The target is a DGC domain protein from Methanobacteriales.

Target sequence: MEKNKVALAACSGMSPYGLVSRVASTDTVSETDNTISICMGATSADREGFRNLIRKYPILAVNGCESNCVNKIMKQKGVEVAETINVKEELEKTEYTPNDVSRLDDEGEICVEIIKEKINKKLGEVHDKR

Starting minibinder sequence: SMRMRIRREILQLLRIQLAPRPDPEAAVRQARRIVEMMERTGMASLRQIRMAQVIIKAMLRTMNLSGGQRRQLEEFLMRAYRLERALQ

Here is the predicted structure of the unmutated complex.
């Protein structure tokens, strides 16, 4: 609804880092009123609603690892992301590592909180540039 | 809500642990605050109790603690385990 929204686009990979990316992003969407989520499957399939959505709001890409698949998909769609987070890179600065691809283990829950704080910082940077 | 307050306190504990130069006295004080809050209110979720355990264990592994500080963190960890058992 508001013009000041930011779209979060999270890694859909089947890895513990991908799981952290998605949980941190969806938590942020549920906890804030100025963000929305991007379905990367629908975006890749070029569904019309998501074609429009990725052009409407600045995008914060939350990639699980150095492959930066979110950014590559957006580039294929002709869209430039506003900011990027690499979950693995951020977590390597700490002693915490997610270990389970299927469920968040206890350490994975800590990892999600770390990434949520990074997301919120980046959201502030995106808003400041507008 | 009380769960949001508990969450904020756990995040503060994490920030203390991950600081460039972690302050052991601050760590002990924050761990006490969280454990006492969880005990007093009974409002912590199982997830929150387990998060506190993980962070306190990380503090015990990584921080330069005096013997007294170590014993205090070990006591708070044991109290967090008791809280977990009470929910199960």
């Amino acid at each position: 609804m508001e013009k000041n929204k930011v779209a979060l686009a999270a890694c859909s990979g089947m890895s513990p880092y991908g799981l952290v990316s998605r949980v941190a992003s969806t938590d942020t969407v549920s906890e804030t009123d100025n963000t929305i989520s991007i379905c990367m499957g629908a975006t890749s399939a070029d569904r019309e609603g998501f074609r429009n959505l990725i052009r409407k709001y600045p995008i914060l890409a939350v990639n699980g690892c150095e492959s930066n698949c979110v950014n590559k998909i957006m580039k294929q769609k002709g869209v430039e992301v506003a900011e990027t987070i690499n979950v693995k890179e951020e977590l390597e600065k700490t002693e915490y590592t997610p270990n389970d691809v299927s469920r968040l283990d206890d350490e994975g829950e800590i990892c999600v909180e770390i990434i949520k704080e990074k997301i919120n910082k980046k959201l502030g940077e995106v808003h400041d540039k507008r | 809500s009380m769960r949001m307050r508990i969450r904020r306190e756990i995040l503060q504990l994490l920030r203390i642990q991950l600081a460039p130069r972690p302050d052991p006295e601050a760590a002990v004080r924050q761990a006490r605050r969280i454990v006492e809050m969880m005990e007093r209110t009974g409002m912590a979720s199982l997830r929150q109790i387990r998060m506190a355990q993980v962070i306190i264990k990380a503090m015990l592994r990584t921080m330069n603690l005096s013997g007294g500080q170590r014993r205090q963190l070990e006591e708070f960890l044991m109290r967090a385990y008791r809280l977990e058992r009470a929910l199960q």

All structures and effects on binding here are computed rather than measured, and rest on how a structure prediction model judges the interface.

The first design changes Leu14Val in the binder's helix 1, and is expected to bind about as well as the start. Leucine lies against the target's Tyr96 and Ile110, while valine touches Ile114 instead, and binder Met51 picks up target Glu109. The new contacts may make up for the lost ones. The start remains the best design so far.

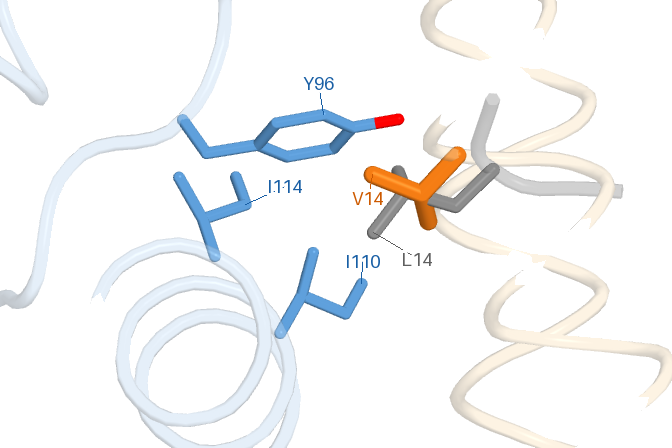
Leu14Val beside target Tyr96, Ile110 and Ile114, with the old side chain in gray, the new one in orange and target residues in blue. Dashes in these pictures mark polar contacts in a single prediction; some don't hold up in repeat predictions, and the text doesn't count them.

Leu11Pro, also in helix 1, leaves predicted binding about the same. Leucine rests on target Glu113, which proline only grazes, and binder Arg7 loses its salt bridge to that glutamate. Proline usually strains a helix, so the tolerance suggests that little depends on this spot. The change is not kept.

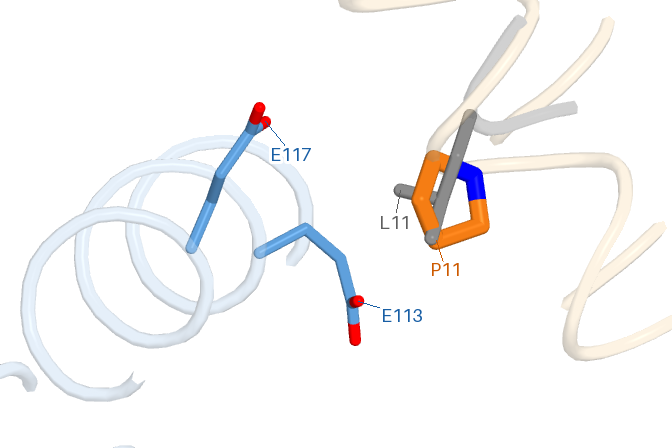
Leu11Pro with target Glu113 and Glu117.

With Met43Gly, in a binder loop, no real shift in binding is predicted. Neither residue holds a lasting contact with the target, so there is little to gain or lose, and methionine stays.

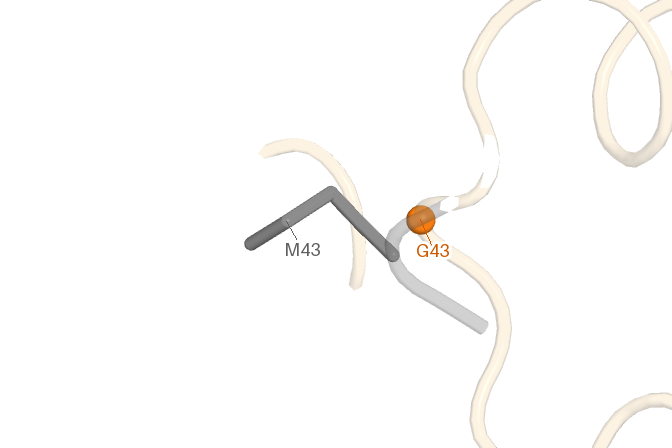
Met43Gly, with no target residue near enough to draw.

Gln17Glu in helix 1 is expected to make a comparable binder. Glutamine hydrogen bonds to target Glu95 and Tyr96 and leans on the tyrosine. Glutamate preserves the Tyr96 contacts but trades the Glu95 bond for a close approach of negative charges, apparently at little cost. Glutamine is retained.

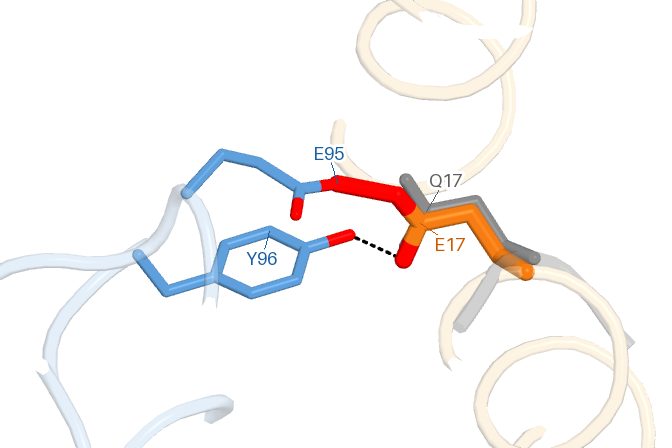
Gln17Glu next to target Glu95 and Tyr96.

Making Arg7Tyr and Leu11Tyr together in helix 1 is predicted to diminish binding. Both original residues engage target Glu113, the arginine through a salt bridge and the leucine through packing. With the tyrosines, the binder cannot be placed reliably on the target. Lost charge pairing or added bulk could be responsible, and the pair is dropped without either being singled out.

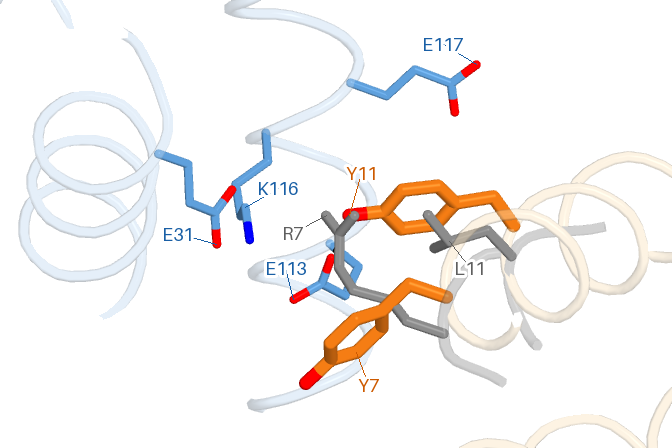
Arg7Tyr and Leu11Tyr with target Glu31, Glu113, Lys116 and Glu117.

Met2Arg, at the beginning of helix 1, has essentially no predicted effect. Neither side chain keeps in contact with the target, so the added positive charge finds no steady partner on its acidic surface. Methionine stays.

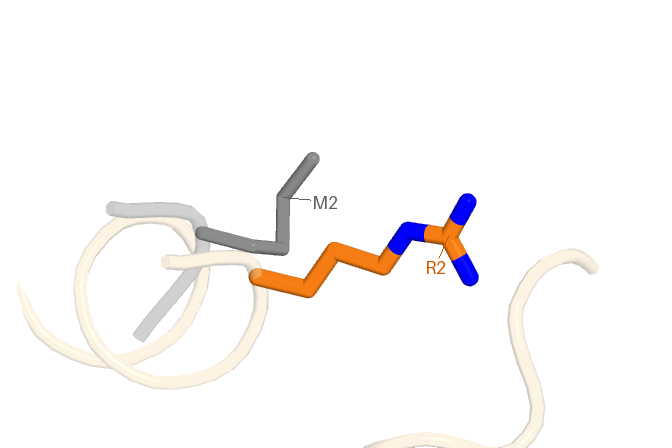
Met2Arg, with no target residue close enough to show.

A design carrying Leu11Arg is expected to bind much like the start. Packing against target Glu113 gives way to a salt bridge with it, and binder Arg7 gains a bridge to target Glu31. However, the new arginine also sits near the target's Lys116, and that repulsion may cancel the benefit. The change is set aside.

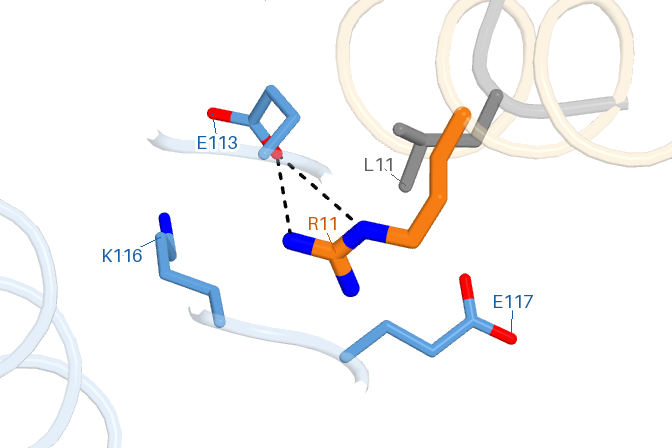
Leu11Arg among target Glu113, Lys116 and Glu117.

Predicted binding holds level with Arg61Lys in the binder's helix 3. Arginine only brushes target Glu95, and lysine keeps the charge without making a stable contact. The position looks peripheral, and arginine is retained.

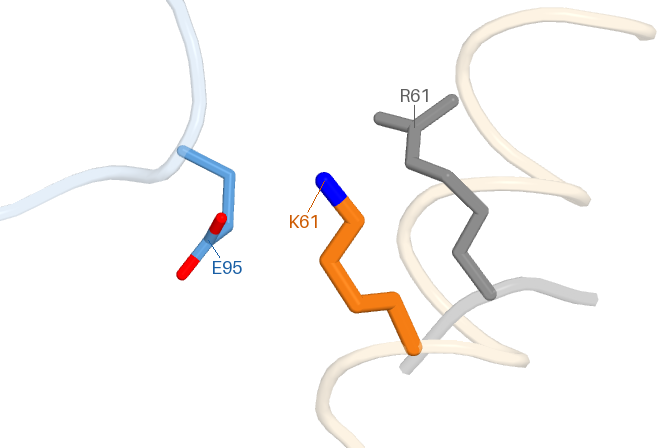
Arg61Lys near target Glu95.

Leu18Val in helix 1 is expected to give a weaker binder. Leucine nestles against the target's Thr94, Tyr96 and Ile114, linking a loop to a helix, whereas the valine design has no dependable binding arrangement. The shorter side chain probably cannot span that patch, and valine also suits a helix less well. Leucine stays.

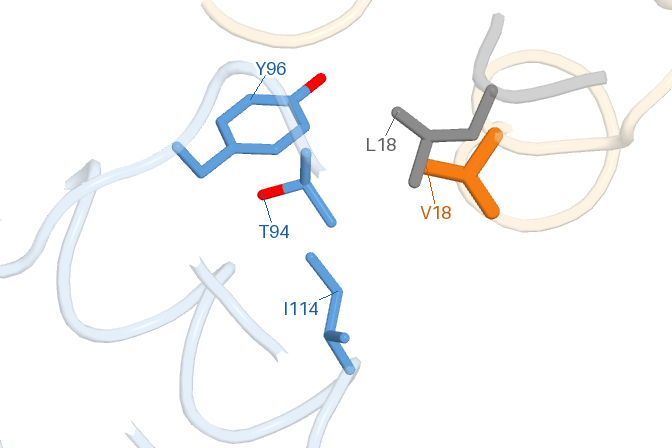
Leu18Val with target Thr94, Tyr96 and Ile114.

In helix 3, Ala58Leu is predicted to diminish binding. Alanine's methyl group sits directly against target Tyr96, and with leucine the binder's placement becomes uncertain. A likely reading is that the helix passes too close to the ring to fit a larger group. The start is still the best design so far.

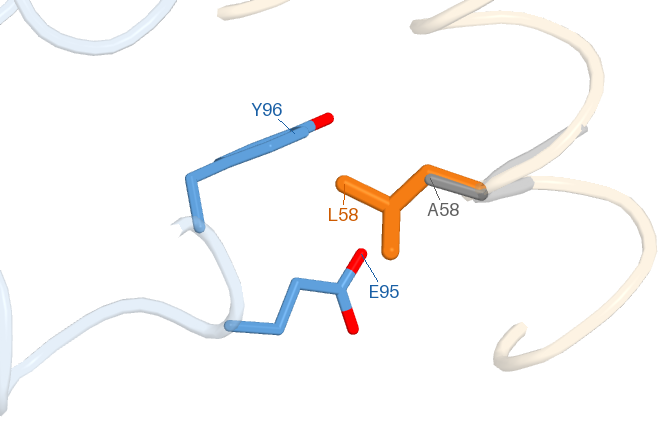
Ala58Leu, laid onto the earlier design's pose, beside target Glu95 and Tyr96.

Val54Leu, a turn earlier in helix 3, is expected to make a much stronger binder. Valine touches target Tyr96, Asp106 and Ile110, while leucine gives up Tyr96 and reaches Glu107. Binder Arg47 also gains packing and a salt bridge with target Asp106, plus a hydrogen bond to the backbone of target Leu104. The larger side chain may seat helix 3 better along the target's helix. This becomes the best design so far, and Leu54 carries forward.

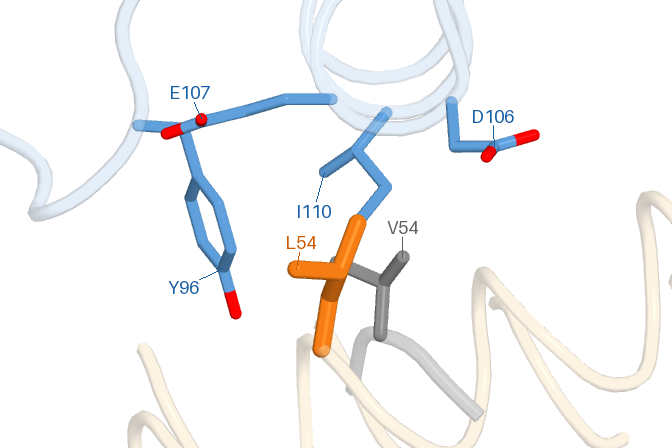
Val54Leu with target Tyr96, Asp106, Glu107 and Ile110.

On that background, Met51Tyr in helix 3 is predicted to diminish binding sharply. Methionine lies across target Glu109 and Ile110, but the tyrosine design finds no convincing position on the target. A flexible chain can plausibly fit where a rigid ring cannot, and methionine is kept.

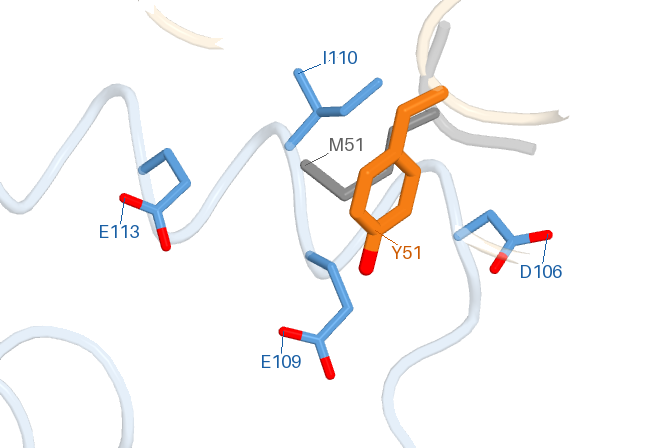
Met51Tyr facing target Asp106, Glu109, Ile110 and Glu113.

Combining Arg7Leu with Arg61Pro is expected to yield a weaker binder. Binder Arg7 had a salt bridge to target Glu113, though near the like-charged Lys116, and binder Arg61 skimmed target Glu95. Neither replacement holds a contact. The lost bridge, a proline disturbing helix 3, or both could explain the result, and neither change is kept.

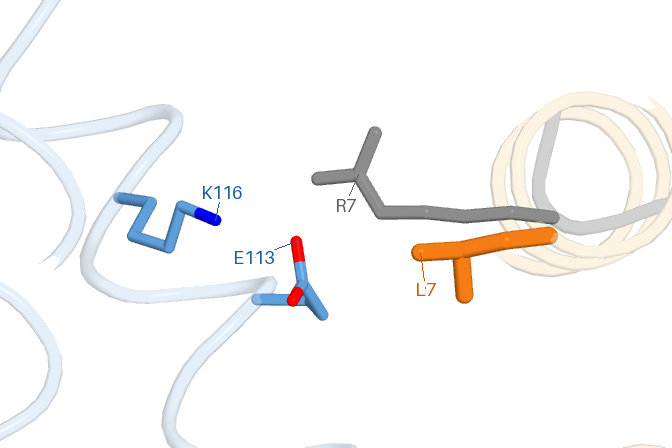
Arg7Leu with target Glu113 and Lys116.

When Arg7Leu is paired with Ala58Trp, a far weaker binder is expected. The bridge to target Glu113 disappears again. Tryptophan touches target Glu95 as well as Tyr96, but binder Arg47 loses its hydrogen bond to target Leu104 and its packing against Asp106. The big ring may lever helix 3 out of place, which would agree with Ala58Leu, though this design does not separate the changes. Both are discarded.

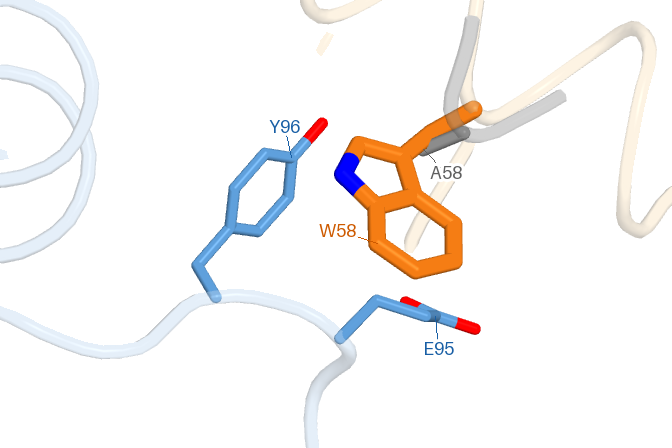
Ala58Trp beside target Glu95 and Tyr96.

Ile55Phe in helix 3 is predicted to diminish binding greatly. Isoleucine meets the target's Ile110, and phenylalanine leaves the complex without a trustworthy arrangement. Both are hydrophobic, so the trouble is probably size and shape. Isoleucine stays.

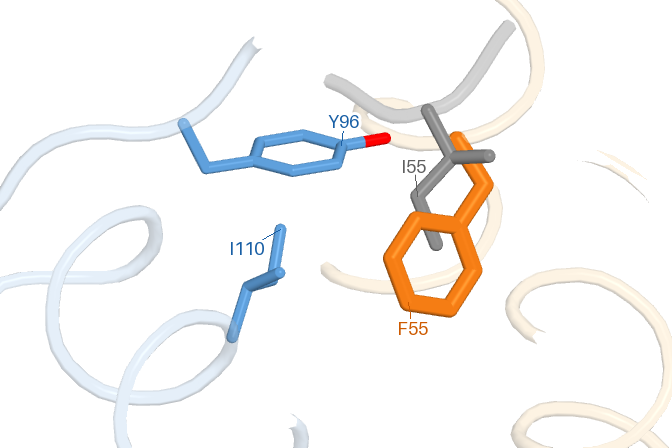
Ile55Phe with target Tyr96 and Ile110.

Leu54Ile is predicted to boost binding. Isoleucine keeps leucine's contacts with target Asp106, Glu107 and Ile110 and recovers the Tyr96 contact that valine had. It seems to combine leucine's volume with valine's branching near the backbone, letting it meet both the target's loop and its helix. The Ile54 variant is now the best design so far.

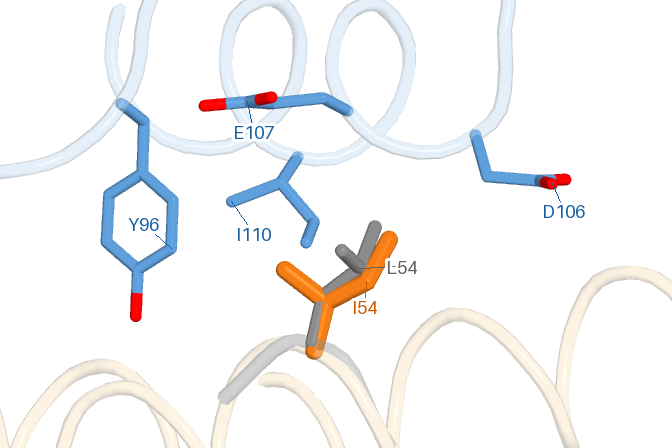
Leu54Ile among target Tyr96, Asp106, Glu107 and Ile110.

With Leu14Ala, the design is expected to be a much weaker binder. In the best design so far, this leucine covers target Tyr96, Ile110 and Ile114, while alanine has no steady hold on any of them. Valine was tolerated in the starting design, so the position appears to need some hydrophobic bulk, more than a methyl group supplies. Leucine is retained.

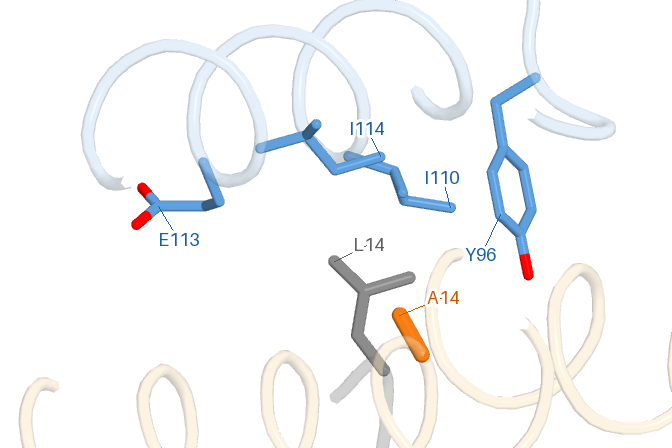
Leu14Ala with target Tyr96, Ile110, Glu113 and Ile114.

Arg15Leu in helix 1 is predicted to diminish binding. Arginine lies along target Glu117 and forms a salt bridge with it, whereas leucine makes no lasting contact. Binder Leu11 now touches Glu117, but nonpolar packing is apparently a poor substitute for the charge pair. Arginine stays.

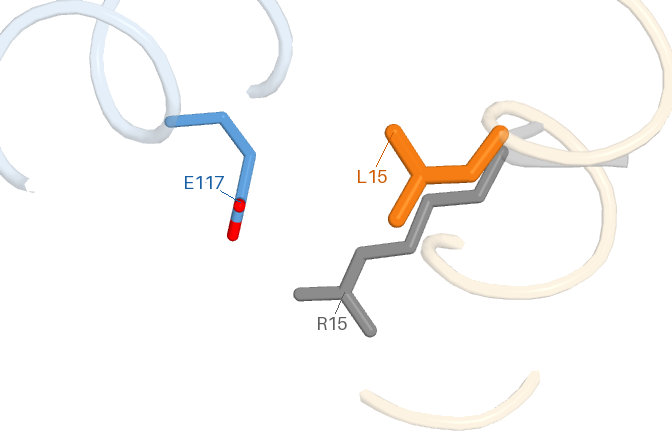
Arg15Leu near target Glu117.

Together, Leu11Val in helix 1 and Arg47Thr in helix 3 are predicted to boost binding. Valine rests on target Glu113 as leucine did. Threonine still touches target Glu109 but gives up arginine's salt bridges to Asp106 and Glu109 and its hydrogen bond to the Leu104 backbone. Meanwhile, binder Arg7 gains a bridge to target Glu109, settles against Glu113 and is no longer close to Lys116. That rearrangement may outweigh the losses, although neither change can be credited alone. Both are kept.

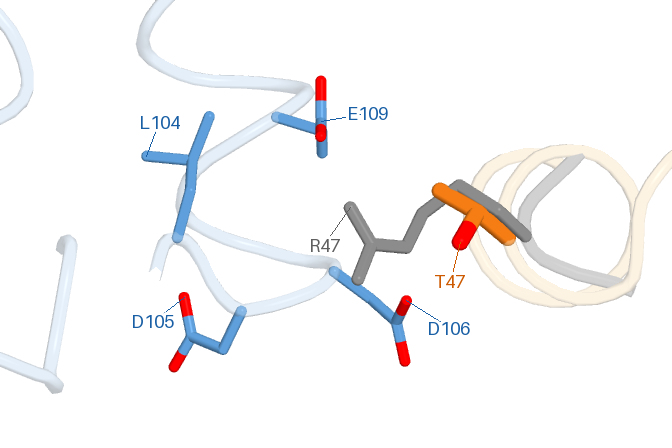
Arg47Thr with target Leu104, Asp105, Asp106 and Glu109.

The best design overall carries Leu11Val, Arg47Thr and Val54Ile, and is expected to be a far stronger binder than the start, with a confidently modelled interface.

Final sequence: SMRMRIRREIVQLLRIQLAPRPDPEAAVRQARRIVEMMERTGMASLTQIRMAQIIIKAMLRTMNLSGGQRRQLEEFLMRAYRLERALQ

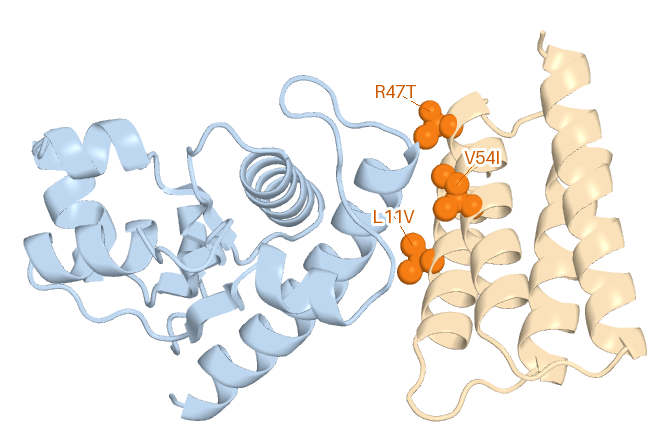
The whole final complex, with the target in pale blue, the binder in pale orange and the side chains that differ from the start as orange spheres.

For this target, the predictions favor a binder whose helices 1 and 3 cover the target's Tyr96, Ile110 and Ile114 with closely fitted, nonaromatic hydrophobic side chains. On the binder, that means leucine at 14 and 18, methionine at 51, isoleucine at 55 and a small alanine at 58. Position 54 shows the clearest preference, with isoleucine ahead of leucine and leucine well ahead of valine.

Around that core the target is acidic, and the predictions favor positive charges placed where they can pair: binder Arg15 with target Glu117, and probably binder Arg7 with target Glu109 and Glu113, clear of Lys116. Binder Gln17 hydrogen bonds to the target's loop, though glutamate does about as well. Binder position 11 accepts varied side chains, threonine serves at 47 alongside Val11, and the single changes at 2, 43 and 61 make little predicted difference. The things to avoid in the binder are trimming Leu14 to alanine, shortening Leu18, placing aromatic rings at 51 or 55, enlarging Ala58 and removing the charge at 15. Replacing Arg7 also looks risky, although it is only ever changed together with another residue.